# Reshaping a nanobody against YgiN, swap by swap

The target is the bacterial quinol monooxygenase YgiN: MIKLGLLITLEAKPDKEAALEFFLKSALPLAQNEPDTVTWYAFKINSNTFGIFDTFNSEQGRQAHLSGPVAQALIARANELLTKPPLIQNIDIPAYK

The starting binder is a nanobody: DVQLVESGGGLVQPGGSLRLSCAASGFTSRILAMGWFRQAPGKEREFIGAIIVSGGRTYYEVSEKGRFTISRDNSKNTLYLQMNSLRPEDTAVYYCAASLPLGPGDLRDYWGQGTLVTVSS

Structure prediction before any mutation:
């Protein structure tokens, strides 16, 4: 039962928009292998603004994702790809389908 | 750890077709995704599309859907870009990229040297 999520906002550096998009697409297999991550979406809002929306059944699952391979890879390349640190917002999910 | 070599570029008339190849060598068994990019003179490098190696799922930049097709031959570790209905604005250097994990939290991208496509009558 989905209860929790993360909304992550990513702002690409100039000349890094394509690299960030490729990074997000390349992270999909890593996210698929996270057993406690229920859903995972990478999205693009505009030319330099991207994000991740993912969901969990528990706080333990959310914390496992935040220390997992997708999060580690993003943090390791954040200074290279992003104008500022990822904006990470904890979400309660009161309804889903 | 991975070397990428693009080929198949050249001169083609408007409305024509061209198939680009990207041969991967080295630690290719770890590749998670491969993609195509292009860079026109004086422009930033732009994403065309990608394929996820496991399962073969493809993604395209919305404006390119329908004219370009990405496929991969897993046995040859070769990525293809089939381009149809080519226009002069498709003139660019086309680059192949591959993404692979080198360790926990270390997801690297590797790039080829590029192949030039010129669309002109």
């Amino acid at each position: 039962m989905i209860k929790l999520g993360l909304l992550i906002t990513l702002e690409a550096k100039p000349d890094k928009e394509a690299a960030l998009e490729f990074f997000l697409k390349s992270a999909l297999p890593l996210a698929q292998n996270e057993p406690d991550t229920v859903t995972w979406y990478a999205f693009k809002i505009n030319s330099n603004t991207f994000g991740i929306f993912d969901t969990f059944n528990s706080e333990q699952g959310r914390q496992a994702h935040l220390s997992g391979p997708v999060a580690q890879a993003l943090i390791a390349r954040a200074n290279e790809l992003l104008t500022k640190p990822p904006l990470i917002q904890n979400i309660d999910i009161p309804a889903y389908k | 750890d991975v070397q990428l070599v693009e080929s198949g570029g050249g001169l083609v008339q408007p409305g024509g077709s061209l198939r680009l190849s990207c041969a991967a060598s080295g630690f290719t068994s770890r590749i998670l995704a491969m993609g195509w990019f292009r860079q026109a003179p004086g422009k930033e490098r732009e994403f065309i599309g990608a394929i996820i190696v496991s399962g073969g799922r493809t993604y395209y930049e919305v404006s390119e859907k329908g004219r370009f097709t990405i496929s991969r031959d897993n046995s040859k570790n070769t990525l293809y870009l089939q381009m149809n209905s080519l226009r002069p604005e498709d003139t660019a250097v086309y680059y192949c990229a591959a993404s692979l994990p080198l360790g926990p939290g270390d997801l690297r991208d590797y790039w080829g040297q590029g192949t030039l496509v010129t669309v002109s009558s």

All structures and binding outcomes here are computed, and none has been measured. Residues are numbered sequentially along each chain, without an antibody numbering scheme.

The nanobody sits against a helical face of YgiN. Binder residues Ala33, Phe37, Ala50, Ala97, Ser99 and Asp109 surround target Phe22. In the binder's CDR3 loop, Leu107 rests on target Phe23 and Ser26, while Asp109 forms a salt bridge with target Arg77. Every swap below is made in the binder, on the best design so far, called the current lead.

## Ile52 to Phe and Arg57 to Lys

In CDR2, Ile52 touches target Pro29, and Arg57 has no steady contact. The mutant's complex is predicted to be tighter than the starting one, so both swaps are kept.

Phe52 lies against target Lys25, which also gains a salt bridge to binder Glu61. Lys57 stays free. The flat ring may suit the hydrocarbon stem of the target's lysine.

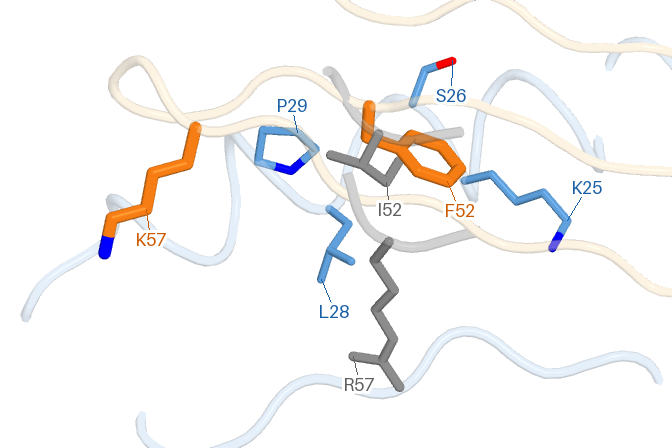
Ile52 to Phe and Arg57 to Lys with target Lys25 and Pro29, showing old side chains in gray, new ones in orange and target residues in blue. Each close-up shows one of several predicted models, with close polar atoms joined by dashes; the text goes by what most predictions agree on, which may be fewer bonds.

## Pro101 to Leu and Arg108 to Gln

In CDR3, Pro101 has no lasting contact, and Arg108 grazes target Arg77. According to the prediction, these swaps make the binder better at holding the target, and both carry forward.

Leu101 reaches target Leu30, while Gln108 remains peripheral. The new hydrophobic contact is a plausible cause, though neither swap is tested alone.

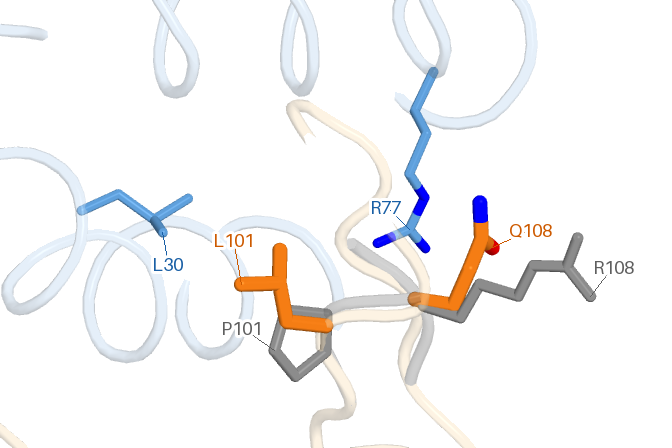
Pro101 to Leu and Arg108 to Gln with target Leu30 and Arg77.

## Leu107 to Asn

Leu107 nestles against target Phe23, Ser26 and Ala27, and its backbone hydrogen-bonds to Arg77. This swap is predicted to reduce affinity greatly, so the current lead stands.

The mutant cannot be placed reliably on the target. A polar amide is probably a poor substitute for leucine on this largely nonpolar patch.

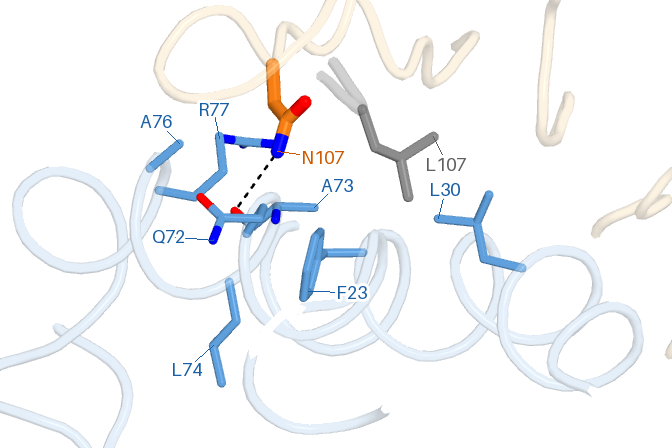
Leu107 to Asn with target Phe23, Leu30, Ala73 and Arg77.

## Gly105 to Pro

Gly105 in CDR3 shares a backbone hydrogen bond with target Ala73. With proline in place, predicted binding falls sharply, and the swap is dropped.

No trustworthy pose emerges. Proline adds bulk, restricts the backbone and lacks an amide hydrogen, any of which could upset this close approach.

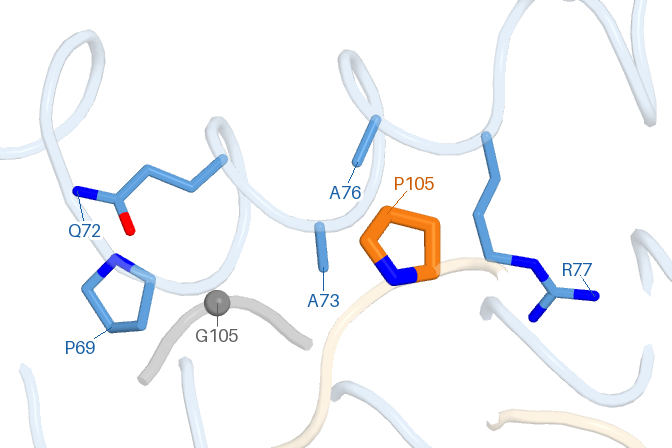
Gly105 to Pro, laid onto the earlier design's pose, with target Pro69, Gln72 and Ala73.

## Arg30 to Ser and Lys57 to Arg

Neither Arg30 in CDR1 nor Lys57 in CDR2 steadily touches the target. These swaps are expected to leave the complex about unchanged, and the current lead stays.

The new residues make no steady contact either. This suggests that Phe52 supplied the gain in the first mutant.

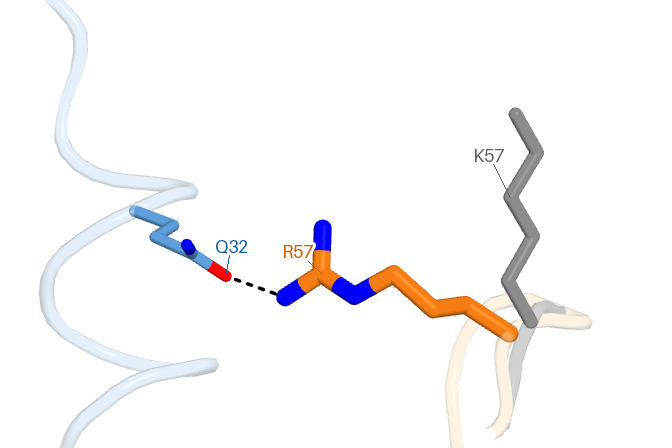
Lys57 to Arg with target Gln32.

## Ala33 to Val and Leu107 to Gln

Ala33 in CDR1 touches target Phe22, and Leu107 covers target Phe23, Ser26 and Ala27. Predicted binding suffers badly, so neither swap is kept.

The binding arrangement becomes uncertain. A polar residue at 107 echoes the asparagine mutant, but valine may also crowd target Phe22.

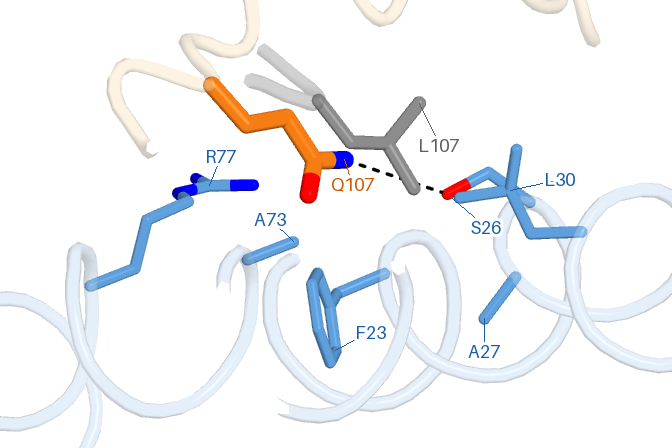
Leu107 to Gln with target Phe23, Ser26 and Ala27.

## Phe52 to Asp and Gln108 to Asp

Phe52 leans on target Lys25, and Gln108 brushes target Arg77. The modelled complex is likely much looser than with the current lead, which stays.

There is no dependable pose to inspect. Nearby positive charges do not guarantee that acids will help, and losing the ring may cost more than any attraction repays.

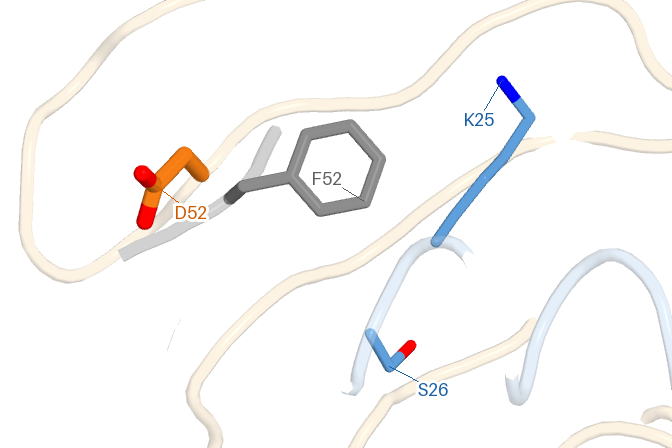
Phe52 to Asp, laid onto the earlier design's pose, with target Lys25 and Ser26.

## Ser99 to Ala

Ser99 in CDR3 touches target Phe22 and hydrogen-bonds to Ser26. According to the prediction, alanine makes the binder better at holding the target, and this mutant becomes the current lead.

Ala99 keeps the Phe22 contact and gives up the hydrogen bond. Burying a hydroxyl means stripping away its water, so a plain methyl may be the better bargain beside this ring.

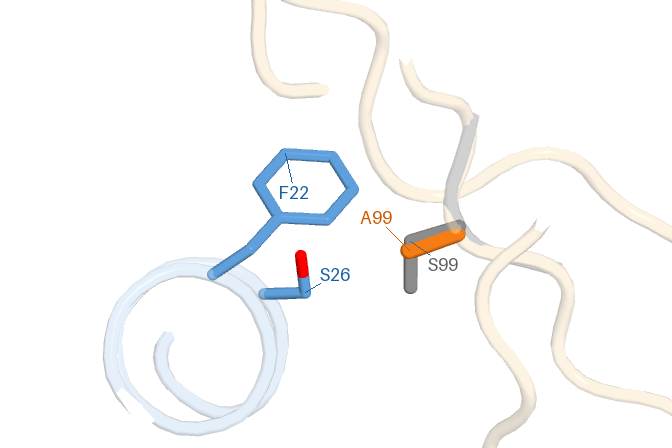
Ser99 to Ala with target Phe22 and Ser26.

## Ala33 to Arg and Ser54 to Arg

Ala33 borders target Phe22, while Ser54 in CDR2 touches target Pro29 and hydrogen-bonds to Gln32. The pair is computed to reduce affinity severely and is discarded.

The mutant finds no convincing placement. Long, charged side chains probably fit poorly at one or both of these close contacts.

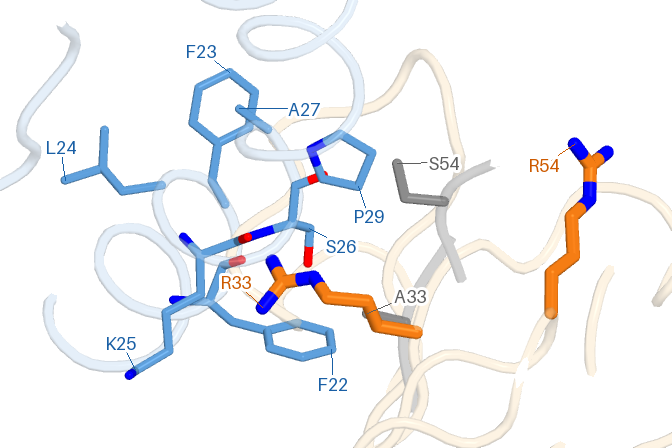
Ala33 to Arg and Ser54 to Arg, laid onto the earlier design's pose, with target Phe22, Ser26 and Pro29.

## Ala97 to Met and Ala98 to Phe

At the base of CDR3, Ala97 meets target Phe22, which Ala98 only skims. With both swaps in place, predicted binding falls steeply, so the alanines stay.

Met97 still touches Phe22, but Phe98 finds no steady partner. Binder Arg45, Phe47 and Ala99 lose contacts, suggesting that the added bulk shifts the interface.

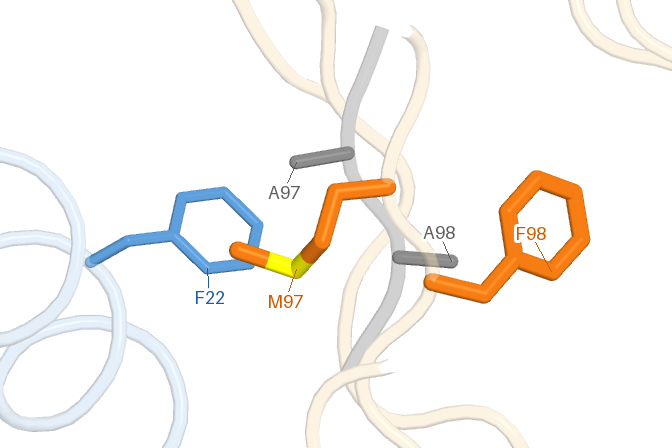
Ala97 to Met and Ala98 to Phe with target Phe22.

## Ala99 to Ile and Gln108 to Arg

Ala99 sits against target Phe22, and Gln108 hardly reaches target Arg77. These swaps are expected to weaken the complex greatly and are not kept.

Ile99 touches target Phe22 and Ser26, but binder Asp109 and Trp111 lose Phe22. Arg108 stays marginal, so crowding by isoleucine is the likelier explanation, though it is not isolated.

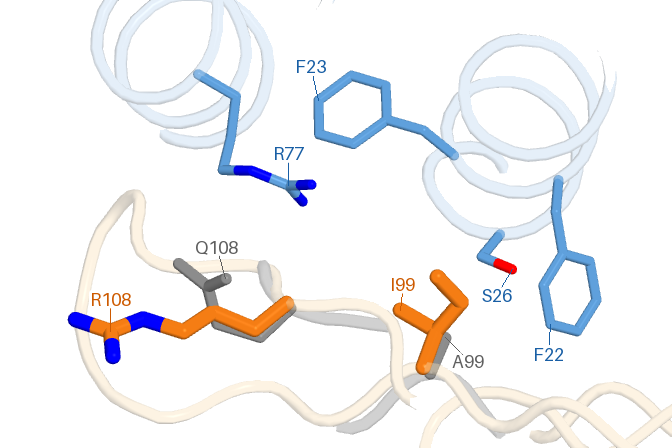
Ala99 to Ile and Gln108 to Arg with target Phe22, Ser26 and Arg77.

## Gly105 to Leu

In the current lead, Gly105 lightly brushes target Pro69, Gln72, Ala73 and Ala76. Predicted binding suffers with leucine, so glycine remains.

Leu105 rests on target Pro69 and Gln72, but binder Ala33 and Ser54 lose their contacts. A side chain here may nudge the binder out of its preferred position.

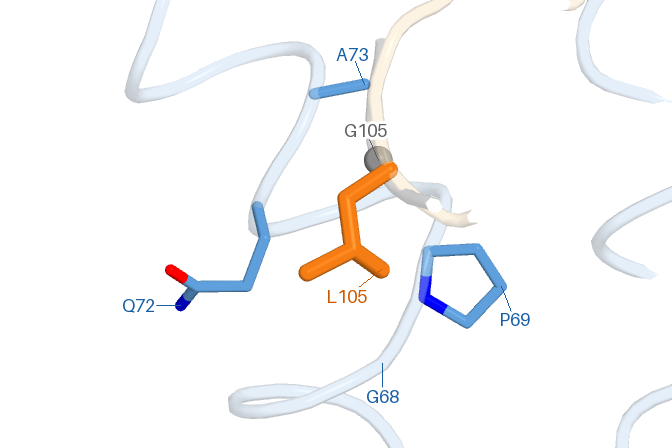
Gly105 to Leu with target Pro69, Gln72 and Ala73.

## Phe52 to Ile and Ala99 to Gly

Phe52 contacts target Lys25, and Ala99 contacts target Phe22. The mutant's complex is predicted to be far looser than that of the current lead, which is retained.

No reliable pose results. Removing the ring and the methyl probably costs packing, and glycine may loosen CDR3, but the effects cannot be separated.

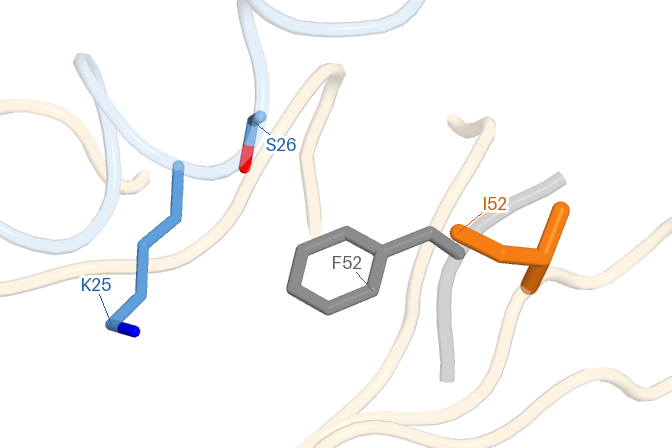
Phe52 to Ile, laid onto the earlier design's pose, with target Lys25 and Ser26.

## Ala97 to Glu

Ala97 lies against target Phe22. According to the prediction, glutamate makes the binder much worse at holding the target, and it is dropped.

Glu97 still meets the ring, but binder Trp111 loses target Ala18, Ala19 and Phe22. Both extra size and a charge in nonpolar surroundings could contribute.

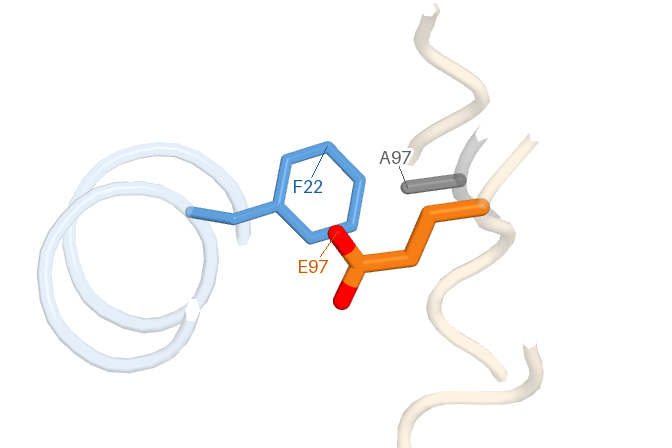
Ala97 to Glu with target Phe22.

## Leu101 to Tyr and Leu107 to Phe

Leu101 touches target Leu30, and Leu107 touches target Phe23, Ser26 and Ala27. This pair is predicted to reduce affinity, so both leucines stay.

Tyr101 adds target Pro69, and Phe107 adds target Leu30 and Ala73, but its backbone hydrogen bond to Arg77 is gone. Wider contact may not make up for that loss.

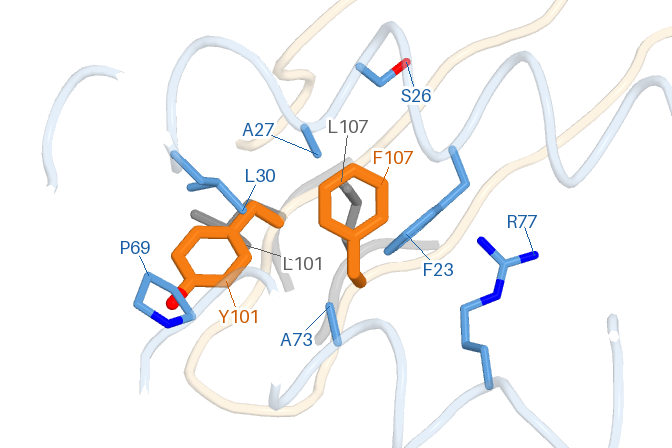
Leu101 to Tyr and Leu107 to Phe with target Phe23, Leu30, Pro69 and Arg77.

## Leu32 to Trp and Pro104 to Gln

Leu32 in CDR1 grazes target Ser26 and Leu30, and Pro104 in CDR3 skims target Gln72. With these swaps in place, computed binding falls, and neither carries forward.

Trp32 hydrogen-bonds to the backbone of target Ser26 and covers Pro29 and Leu30, while Gln104 stays peripheral. Binder Ala33 loses target Phe22, though the contacts do not clearly explain the decline.

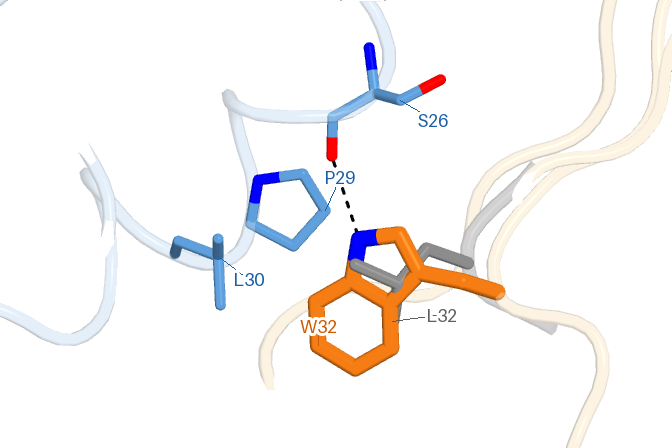
Leu32 to Trp with target Ser26, Pro29 and Leu30.

## Ala97 to Leu

Ala97 offers target Phe22 a single methyl group. Leucine is expected to weaken the complex greatly, so the current lead stands.

Leu97 touches Phe22, but binder Trp111 no longer does. Since the methionine and glutamate mutants also fare badly, size is the likely common problem.

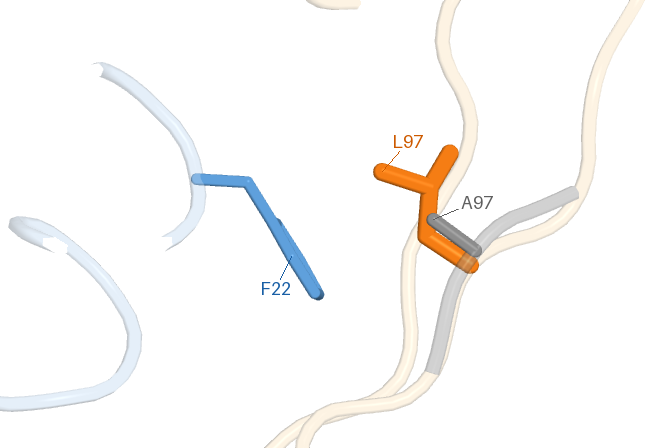
Ala97 to Leu with target Phe22.

## The final design and what YgiN wants

The best design combines Ile52 to Phe, Arg57 to Lys, Ser99 to Ala, Pro101 to Leu and Arg108 to Gln. It has a confidently modelled interface and is predicted to bind far better than the start.

Its sequence is: DVQLVESGGGLVQPGGSLRLSCAASGFTSRILAMGWFRQAPGKEREFIGAIFVSGGKTYYEVSEKGRFTISRDNSKNTLYLQMNSLRPEDTAVYYCAAALLLGPGDLQDYWGQGTLVTVSS

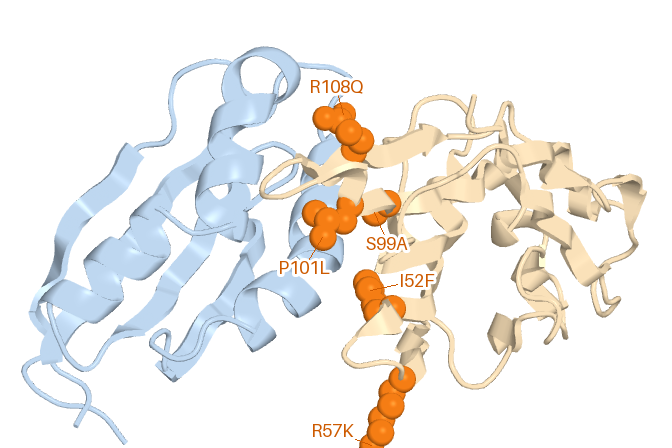
The final complex, with the target in pale blue, the binder in pale orange and the side chains that differ from the start as orange spheres.

The predictions favor a snug pocket around target Phe22, lined by small alanines at binder positions 33, 97 and 99 and flanked by Phe37 and Trp111. They also favor leucine at 107 against target Phe23, Ser26 and Ala27, glycine at 105, and probably phenylalanine at 52 against target Lys25 and leucine at 101 against target Leu30.

Polar contacts complete the modelled interface: binder Glu61 pairs with target Lys25, Ser54 with target Gln32, and Asp109 and the Leu107 backbone with target Arg77. Binder positions 30 and 57 appear tolerant.

The predictions argue against bulk or charge in the Phe22 pocket, polar side chains at 107, and proline or leucine at 105. Larger residues that gain contacts while dislodging existing ones are often a poor trade on this surface.